Researcher: The target is a rhodanese-like domain-containing protein from Hymenobacter.

Target sequence: MVVLDVRTPEEFSTGHLRGAQNLNFRDPNFPSLLAGLDTTKTYVLYCASGNRSGKASVLMQEKGFRKLVNAGAYKDLKAAGVKTE

Starting binder: QDIDFYIFESKKHIFNIFEQDDNLYVVLQEKSSGNMFVIKLKPKSALDELKKLSDTSDFEEMKKEMKKYEQ

Predicted starting complex, target first:
């Protein structure tokens, strides 16, 4: 299982889920950055509002990723008690 | 401890379910709006009851039921 924070590096640096990997959805090279990921793993995606993570999950499905969870908004996950760092 | 994430889809809702540090988290999404609600669910057995309600309850009713199990 891999947790992807698809927010900007600036957003990520101010706080993120424990163990999350940052992969900026707004980066024009985002589709190319996906090529470095193992398509057989489960990915849990989140962002600030759930919009970017939803769009990222659709693109990842098109790229052959099969096990994708849109976990929505960082702030809601943190408030629910998901560990951050 | 690695625990698989899974999705349960009902008529009106999508449940995105994951675990971290032996805690179960549920992200409920209303299909019609895309609105999301997330909680830490205790006990884990409550998930089965919530799945049973998800076809007949609307999003506000589901949130109310889920809050009964919130830590």
């Amino acid at each position: 299982m891999v947790v992807l924070d698809v927010r900007t590096p600036e957003e990520f640096s101010t706080g993120h889920l424990r163990g999350a990997q940052n992969l900026n959805f707004r980066d024009p090279n985002f589709p190319s950055l996906l090529a470095g990921l193992d398509t057989t793993k489960t990915y849990v995606l989140y962002c600030a509002s759930g919009n970017r993570s939803g769009k990222a999950s659709v693109l990842m499905q098109e790229k052959g990723f099969r096990k994708l969870v849109n976990a929505g908004a960082y702030k809601d996950l943190k408030a629910a008690g998901v560990k951050t760092e | 401890q690695d625990i698989d994430f899974y999705i349960f889809e009902s008529k009106k809702h999508i449940f995105n379910i994951f675990e971290q540090d032996d805690n179960l988290y549920v992200v409920l999404q209303e299909k019609s709006s895309g609105n999301m609600f997330v909680i830490k669910l205790k006990p884990k057995s409550a998930l089965d009851e919530l799945k049973k309600l998800s076809d007949t309850s609307d999003f506000e009713e589901m949130k109310k039921e889920m809050k009964k199990y919130e830590q």

Modeller: All structures and effects here come from a prediction model, not measurement, and real binding may differ.

Researcher: Do D21->A and K40->A in the binder improve the fit to the target?

Modeller: No, predicted binding is about unchanged. Alanine at loop position 21 gives up a salt bridge with target R18, while position 40 only grazes target A80 either way. Neither charge seems essential, and the starting binder remains the working design.

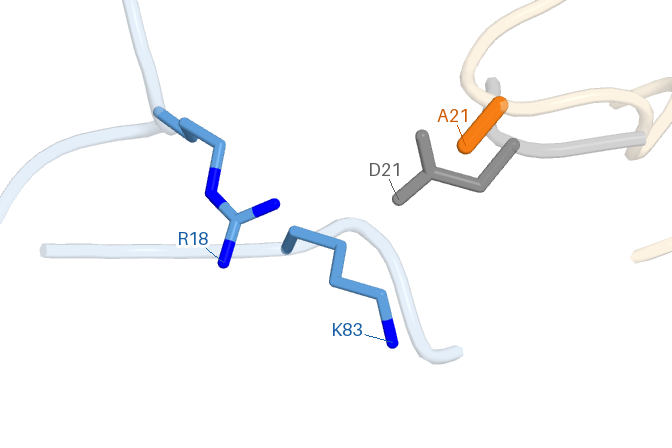
D21->A near target R18 and K83, with the old side chain gray, the new one orange and target residues blue. In every panel, a dashed line is a polar contact in that particular model; only those that persist from model to model count as bonds in the text.

Researcher: Which way would F18->Y with V38->Y move binding?

Modeller: Sharply downward in the prediction, with no reliable pose. Binder F18 lies against target L77 and V82, and V38 against target D76, L77 and A80. An added hydroxyl at 18 or a bulky ring at 38 could disturb this largely nonpolar patch, but their effects can't be separated.

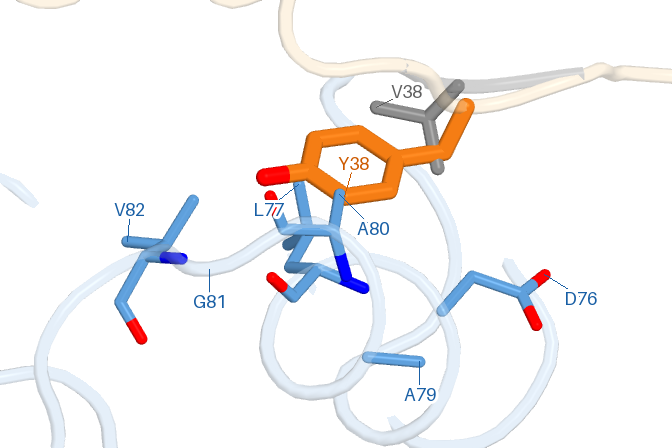
V38->Y overlaid on the earlier pose, beside target D76, L77, A80 and V82.

Researcher: Is D4->N with Q20->E worth making?

Modeller: Probably not; binding is predicted to fall, and the pose becomes uncertain. Binder D4 has no stable contact, whereas Q20 rests on target K83 and hydrogen bonds to its backbone. Glutamate's side chain can't donate a hydrogen bond as glutamine's can, which might matter, though either substitution could be responsible.

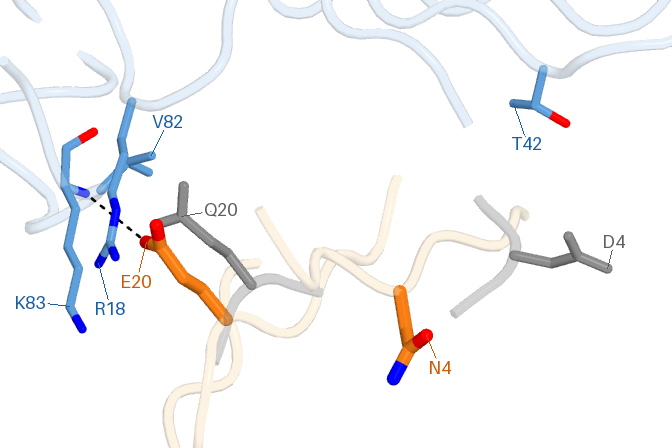
Q20->E and D4->N, with target R18, T42, V82 and K83.

Researcher: Does K40->Q hold the target more firmly than the working design does?

Modeller: No, about as firmly, by the model. Lysine and glutamine both just brush target A80 from the binder's fourth strand, so the charge appears to contribute little.

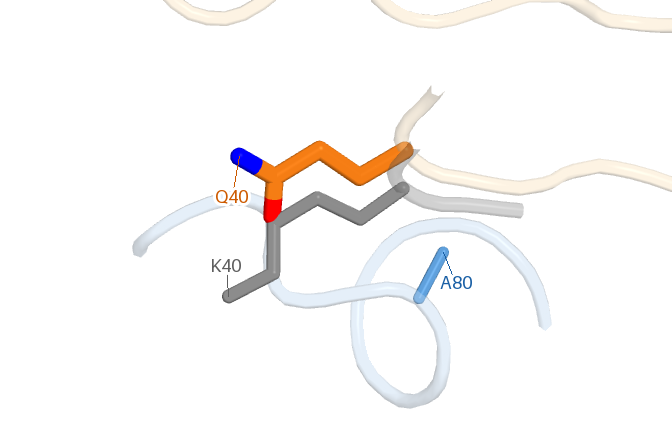
K40->Q beside target A80.

Researcher: Do I7->V and Q20->M improve complementarity?

Modeller: Yes, predicted binding improves greatly, and this becomes the working design. Position 7 skims target L68 before and after. Methionine at 20 trades the contacts with target K83 for light ones with M1, V3 and V82, while binder F18 leaves V82. A flexible nonpolar chain plausibly suits that hydrophobic cluster, but the gain belongs to the pair.

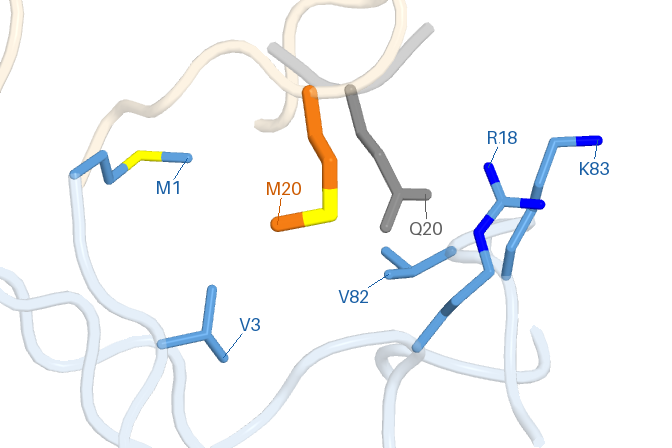
Q20->M among target M1, V3, R18, V82 and K83.

Researcher: In what direction, if any, does F18->L move binding?

Modeller: Steeply downward, according to the model. In the working design, this ring on the second strand sits against target V44, A71 and L77; with leucine, no dependable pose emerges. Hydrophobicity alone seems insufficient, and the site probably needs the ring's size and flat shape.

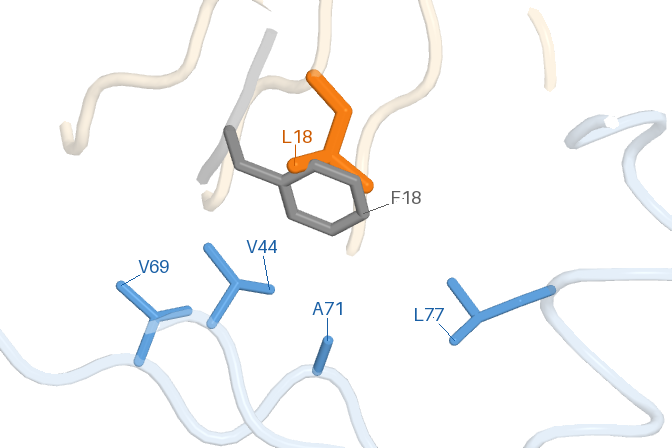
F18->L with target V44, V69, A71 and L77.

Researcher: What about V38->D? Worth it?

Modeller: Probably not; a large loss is predicted, and the binder has no clear placement. Its valine lies against target D76 and A80. Aspartate would put a negative charge beside another and cover a nonpolar surface poorly.

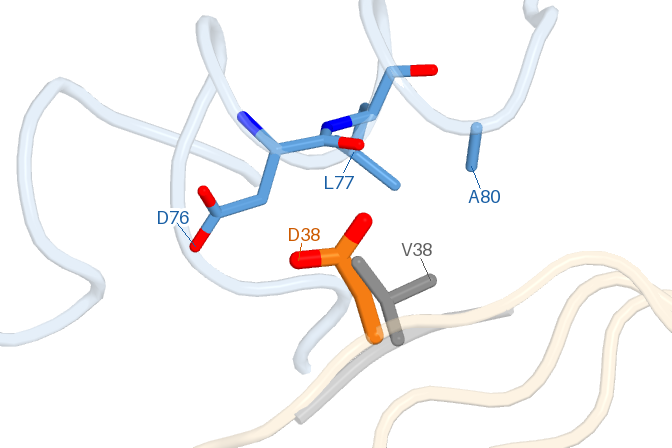
V38->D overlaid on the earlier pose, near target D76, L77 and A80.

Researcher: I'm curious whether F5->A leaves the target more firmly bound.

Modeller: Yes, more firmly in the prediction, so it joins the working design. Binder F5, on the first strand, touches target M1, T42 and V69 in the starting binder but has no stable contact by this step. Alanine lightly meets target T42, V44 and V69. Removing the ring may let the strand settle more comfortably.

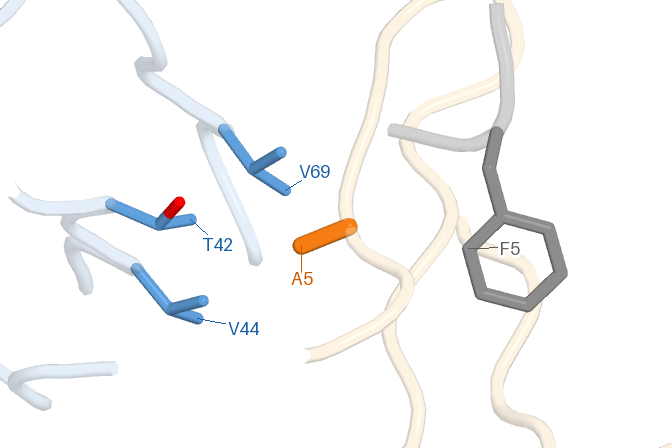
F5->A near target T42, V44 and V69, with the old binder overlaid on the new pose.

Researcher: Do A5->M and V27->A make a better interface?

Modeller: No, predicted binding worsens. Methionine spreads over target T42, Y43, V44, L68 and V69, and position 27 still meets target A71. Binder F18, M36 and V38 gain contacts too, but Y25 loses its hold on target G81, and V38 leaves A80. Either substitution might shift the binder's sheet, and added contact need not mean a better fit.

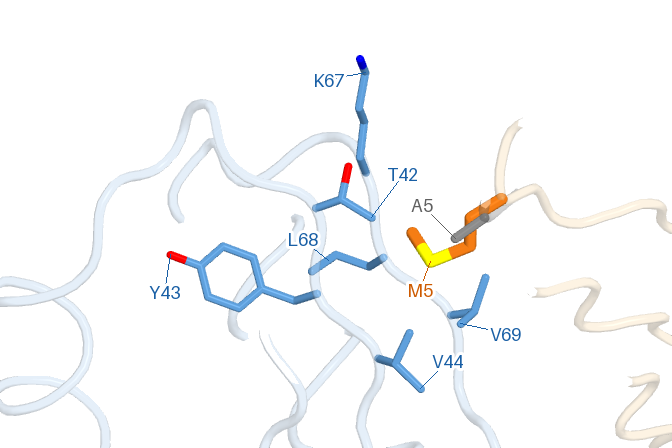
A5->M against target T42, Y43, V44, L68 and V69.

Researcher: Where would K40->Q together with L53->K take binding?

Modeller: Far downward, the model predicts. Position 40 still grazes target A80, and helix position 53 has no stable target contact either way. Target L77 loses binder F18 and gains V38. Since K40->Q alone is neutral in an earlier step, I suspect the lysine disturbs the binder's own packing, though the contacts don't establish that.

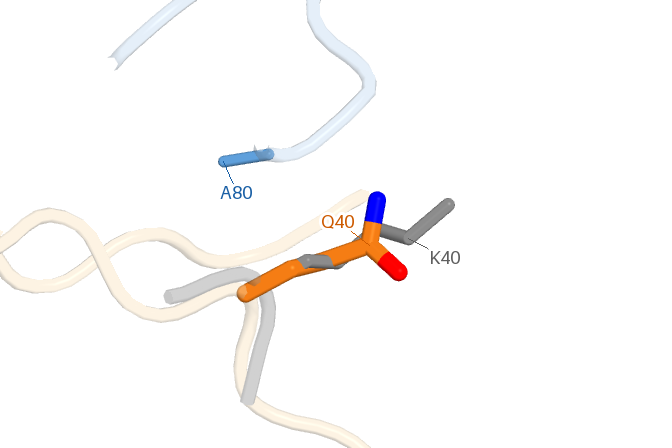
K40->Q next to target A80.

Researcher: Is I3->K with V38->D worthwhile?

Modeller: Probably not; predicted binding drops heavily, leaving no trustworthy pose. Binder I3 is a loop residue with no lasting target contact. Replacing the valine against target D76 and A80 with aspartate is already very damaging alone, so the lysine's effect is unclear.

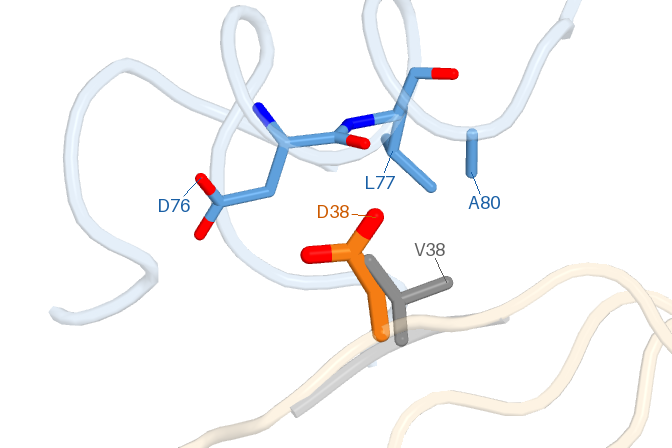
V38->D overlaid on the earlier pose, with target D76, L77 and A80.

Researcher: Would V38->K bind the target more firmly than the working design?

Modeller: No, much less firmly, as modelled. Lysine forms a salt bridge with target D76 but gives up valine's packing on A80. With both charges faring badly here, nonpolar coverage of this target helix appears to matter more than charge pairing.

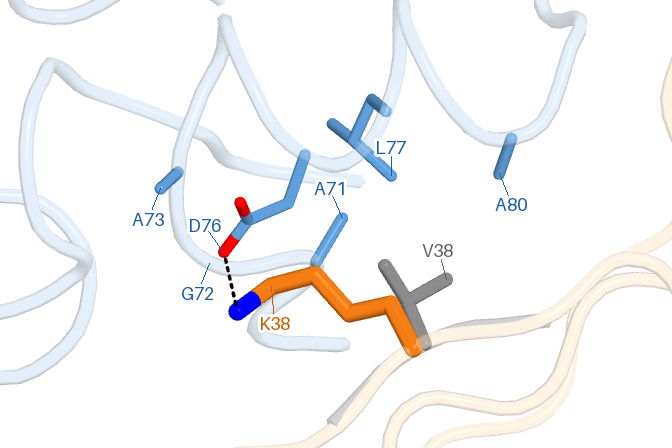
V38->K near target D76, L77 and A80.

Researcher: Do N16->T and K40->I improve the fit?

Modeller: No, predicted binding is far worse. Binder N16 contacts target V69 and N70 and hydrogen bonds to the N70 backbone; the shorter threonine keeps only V69. Isoleucine at 40 moves onto target G81, and binder Y25 loses its hydrogen bond there. Binder F18 also leaves target L77, and the salt bridge to target R18 disappears. Either substitution could drive this rearrangement.

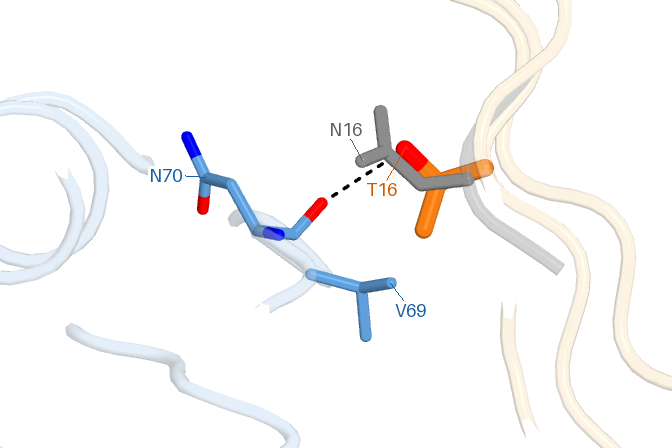
N16->T beside target V69 and N70.

Researcher: Which way does Y25->E push binding?

Modeller: Strongly downward in the model, with no convincing pose. From the third strand, binder Y25 covers target G81 and V82 and hydrogen bonds to the G81 backbone. Glutamate puts a charge in place of the broad ring, and probably can't cover that loop.

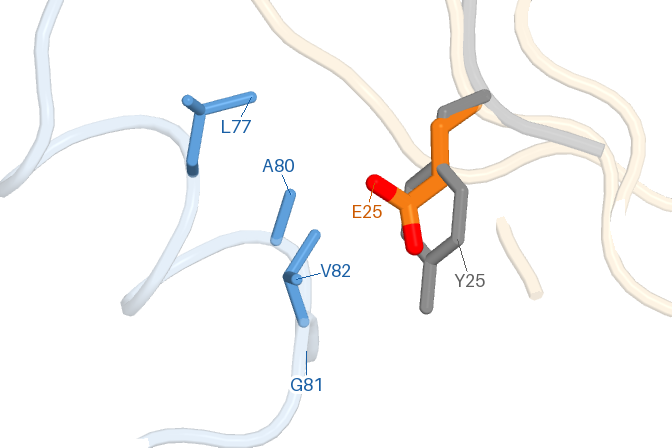
Y25->E overlaid on the earlier pose, near target L77, A80, G81 and V82.

Researcher: And V38->M, is that worth it?

Modeller: Not for binding; little change is expected, so valine stays. Methionine keeps target D76 and A80 and adds L77, while binder D4 gains a hydrogen bond to target T42 and a salt bridge with K67. However, binder Y25 lets go of target G81, and M36 of G72. These changes may offset each other.

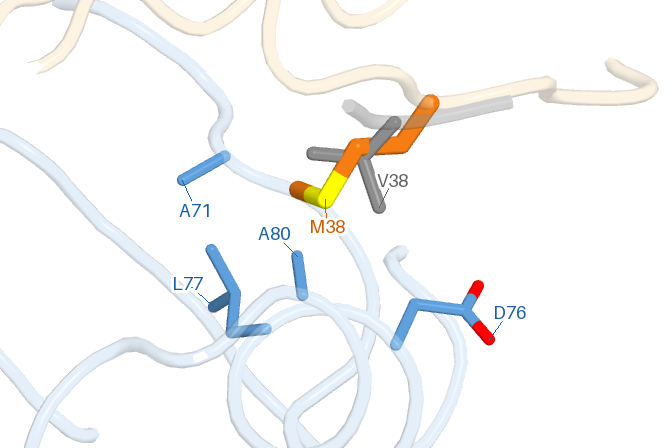
V38->M among target A71, D76, L77 and A80.

Researcher: Does I3->Y leave the target any more firmly bound?

Modeller: No, predicted binding is much the same. Neither residue keeps a target contact from this binder loop. Binder A5 sits more snugly on target V69, without evident benefit.

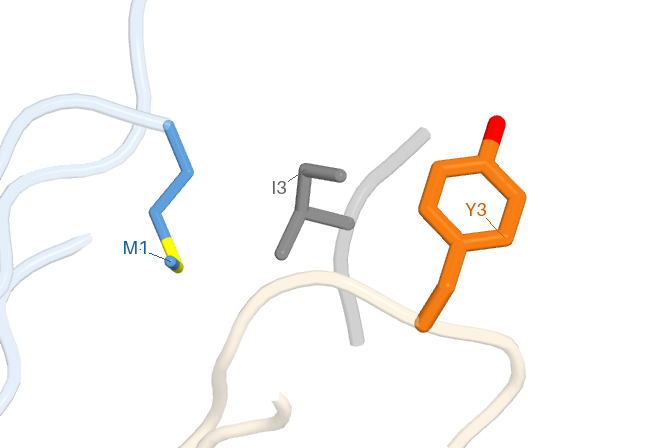
I3->Y with target M1.

Researcher: Does M20->L improve complementarity?

Modeller: No, modelled binding is about level, and methionine stays. It packs against target M1, V3 and V82 in the working design, whereas leucine reaches only M1. A nonpolar side chain may be enough here, without filling the whole cluster.

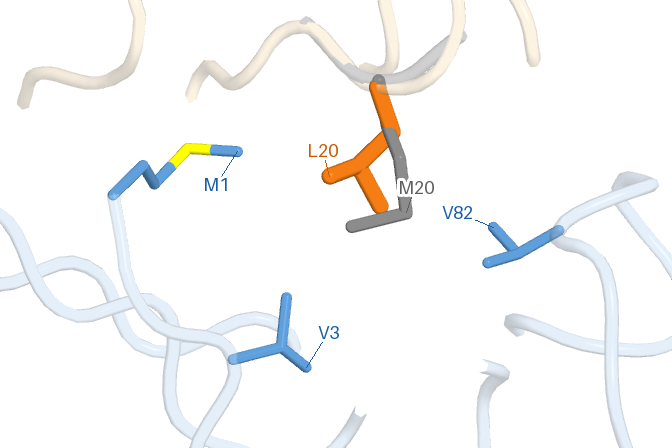
M20->L beside target M1, V3 and V82.

Researcher: How would A5->G with F18->R move binding?

Modeller: Far downward in the prediction, and the pose is unresolved. Glycine removes the methyl group near target T42, V44 and V69 and may loosen the strand. Arginine brings charge to the nonpolar site formed by target V44, A71 and L77. Given the leucine result, I suspect position 18, though this step doesn't isolate it.

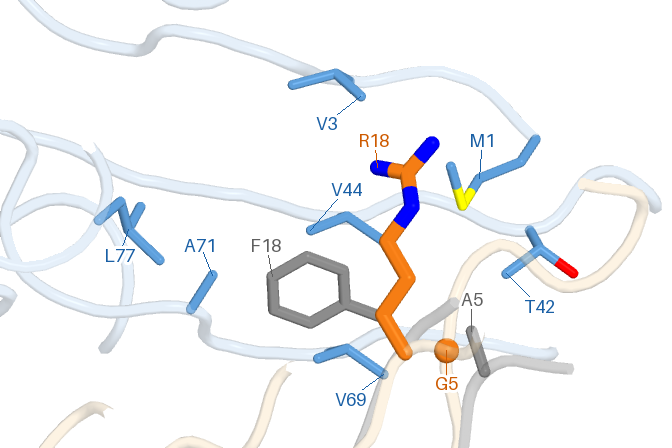
F18->R and A5->G overlaid on the earlier pose, with target T42, V44, V69, A71 and L77.

Researcher: Which design is best overall?

Modeller: The one carrying F5->A, I7->V and Q20->M. It has a confidently modelled interface and is predicted to bind far better than the start.

Final binder: QDIDAYVFESKKHIFNIFEMDDNLYVVLQEKSSGNMFVIKLKPKSALDELKKLSDTSDFEEMKKEMKKYEQ

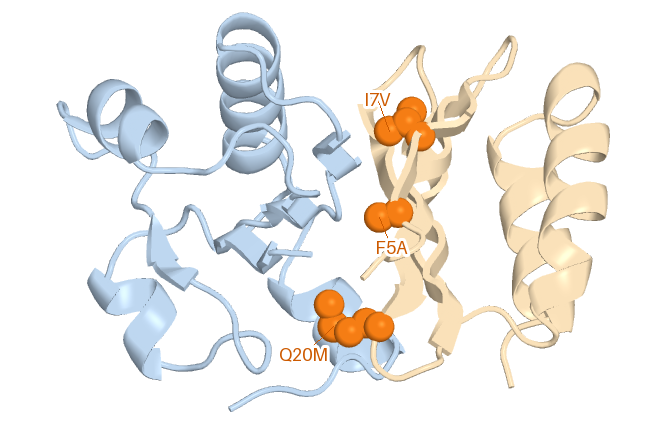
The final complex, with the target pale blue, the binder pale orange and side chains that differ from the start as orange spheres.

Researcher: What does this target want from a binder?

Modeller: The predictions favor a mostly nonpolar sheet face. They favor phenylalanine at binder position 18 against target V44, A71 and L77, and tyrosine at 25 over target G81 and V82. Position 38 suits valine or methionine against target D76 and A80, position 20 suits methionine or leucine near target M1, and position 5 does best with a small alanine.

Binder N16, bonded to the target's N70 backbone, looks worth keeping, as does V27 on target A71, though neither is changed alone. Binder M36 on target G72 is untested. The salt bridge from binder D21 seems dispensable.

The predictions argue against charge at binder positions 25 and 38, even when it makes a salt bridge, and against replacing F18. They also suggest caution with L53, although it makes no stable contact with the target.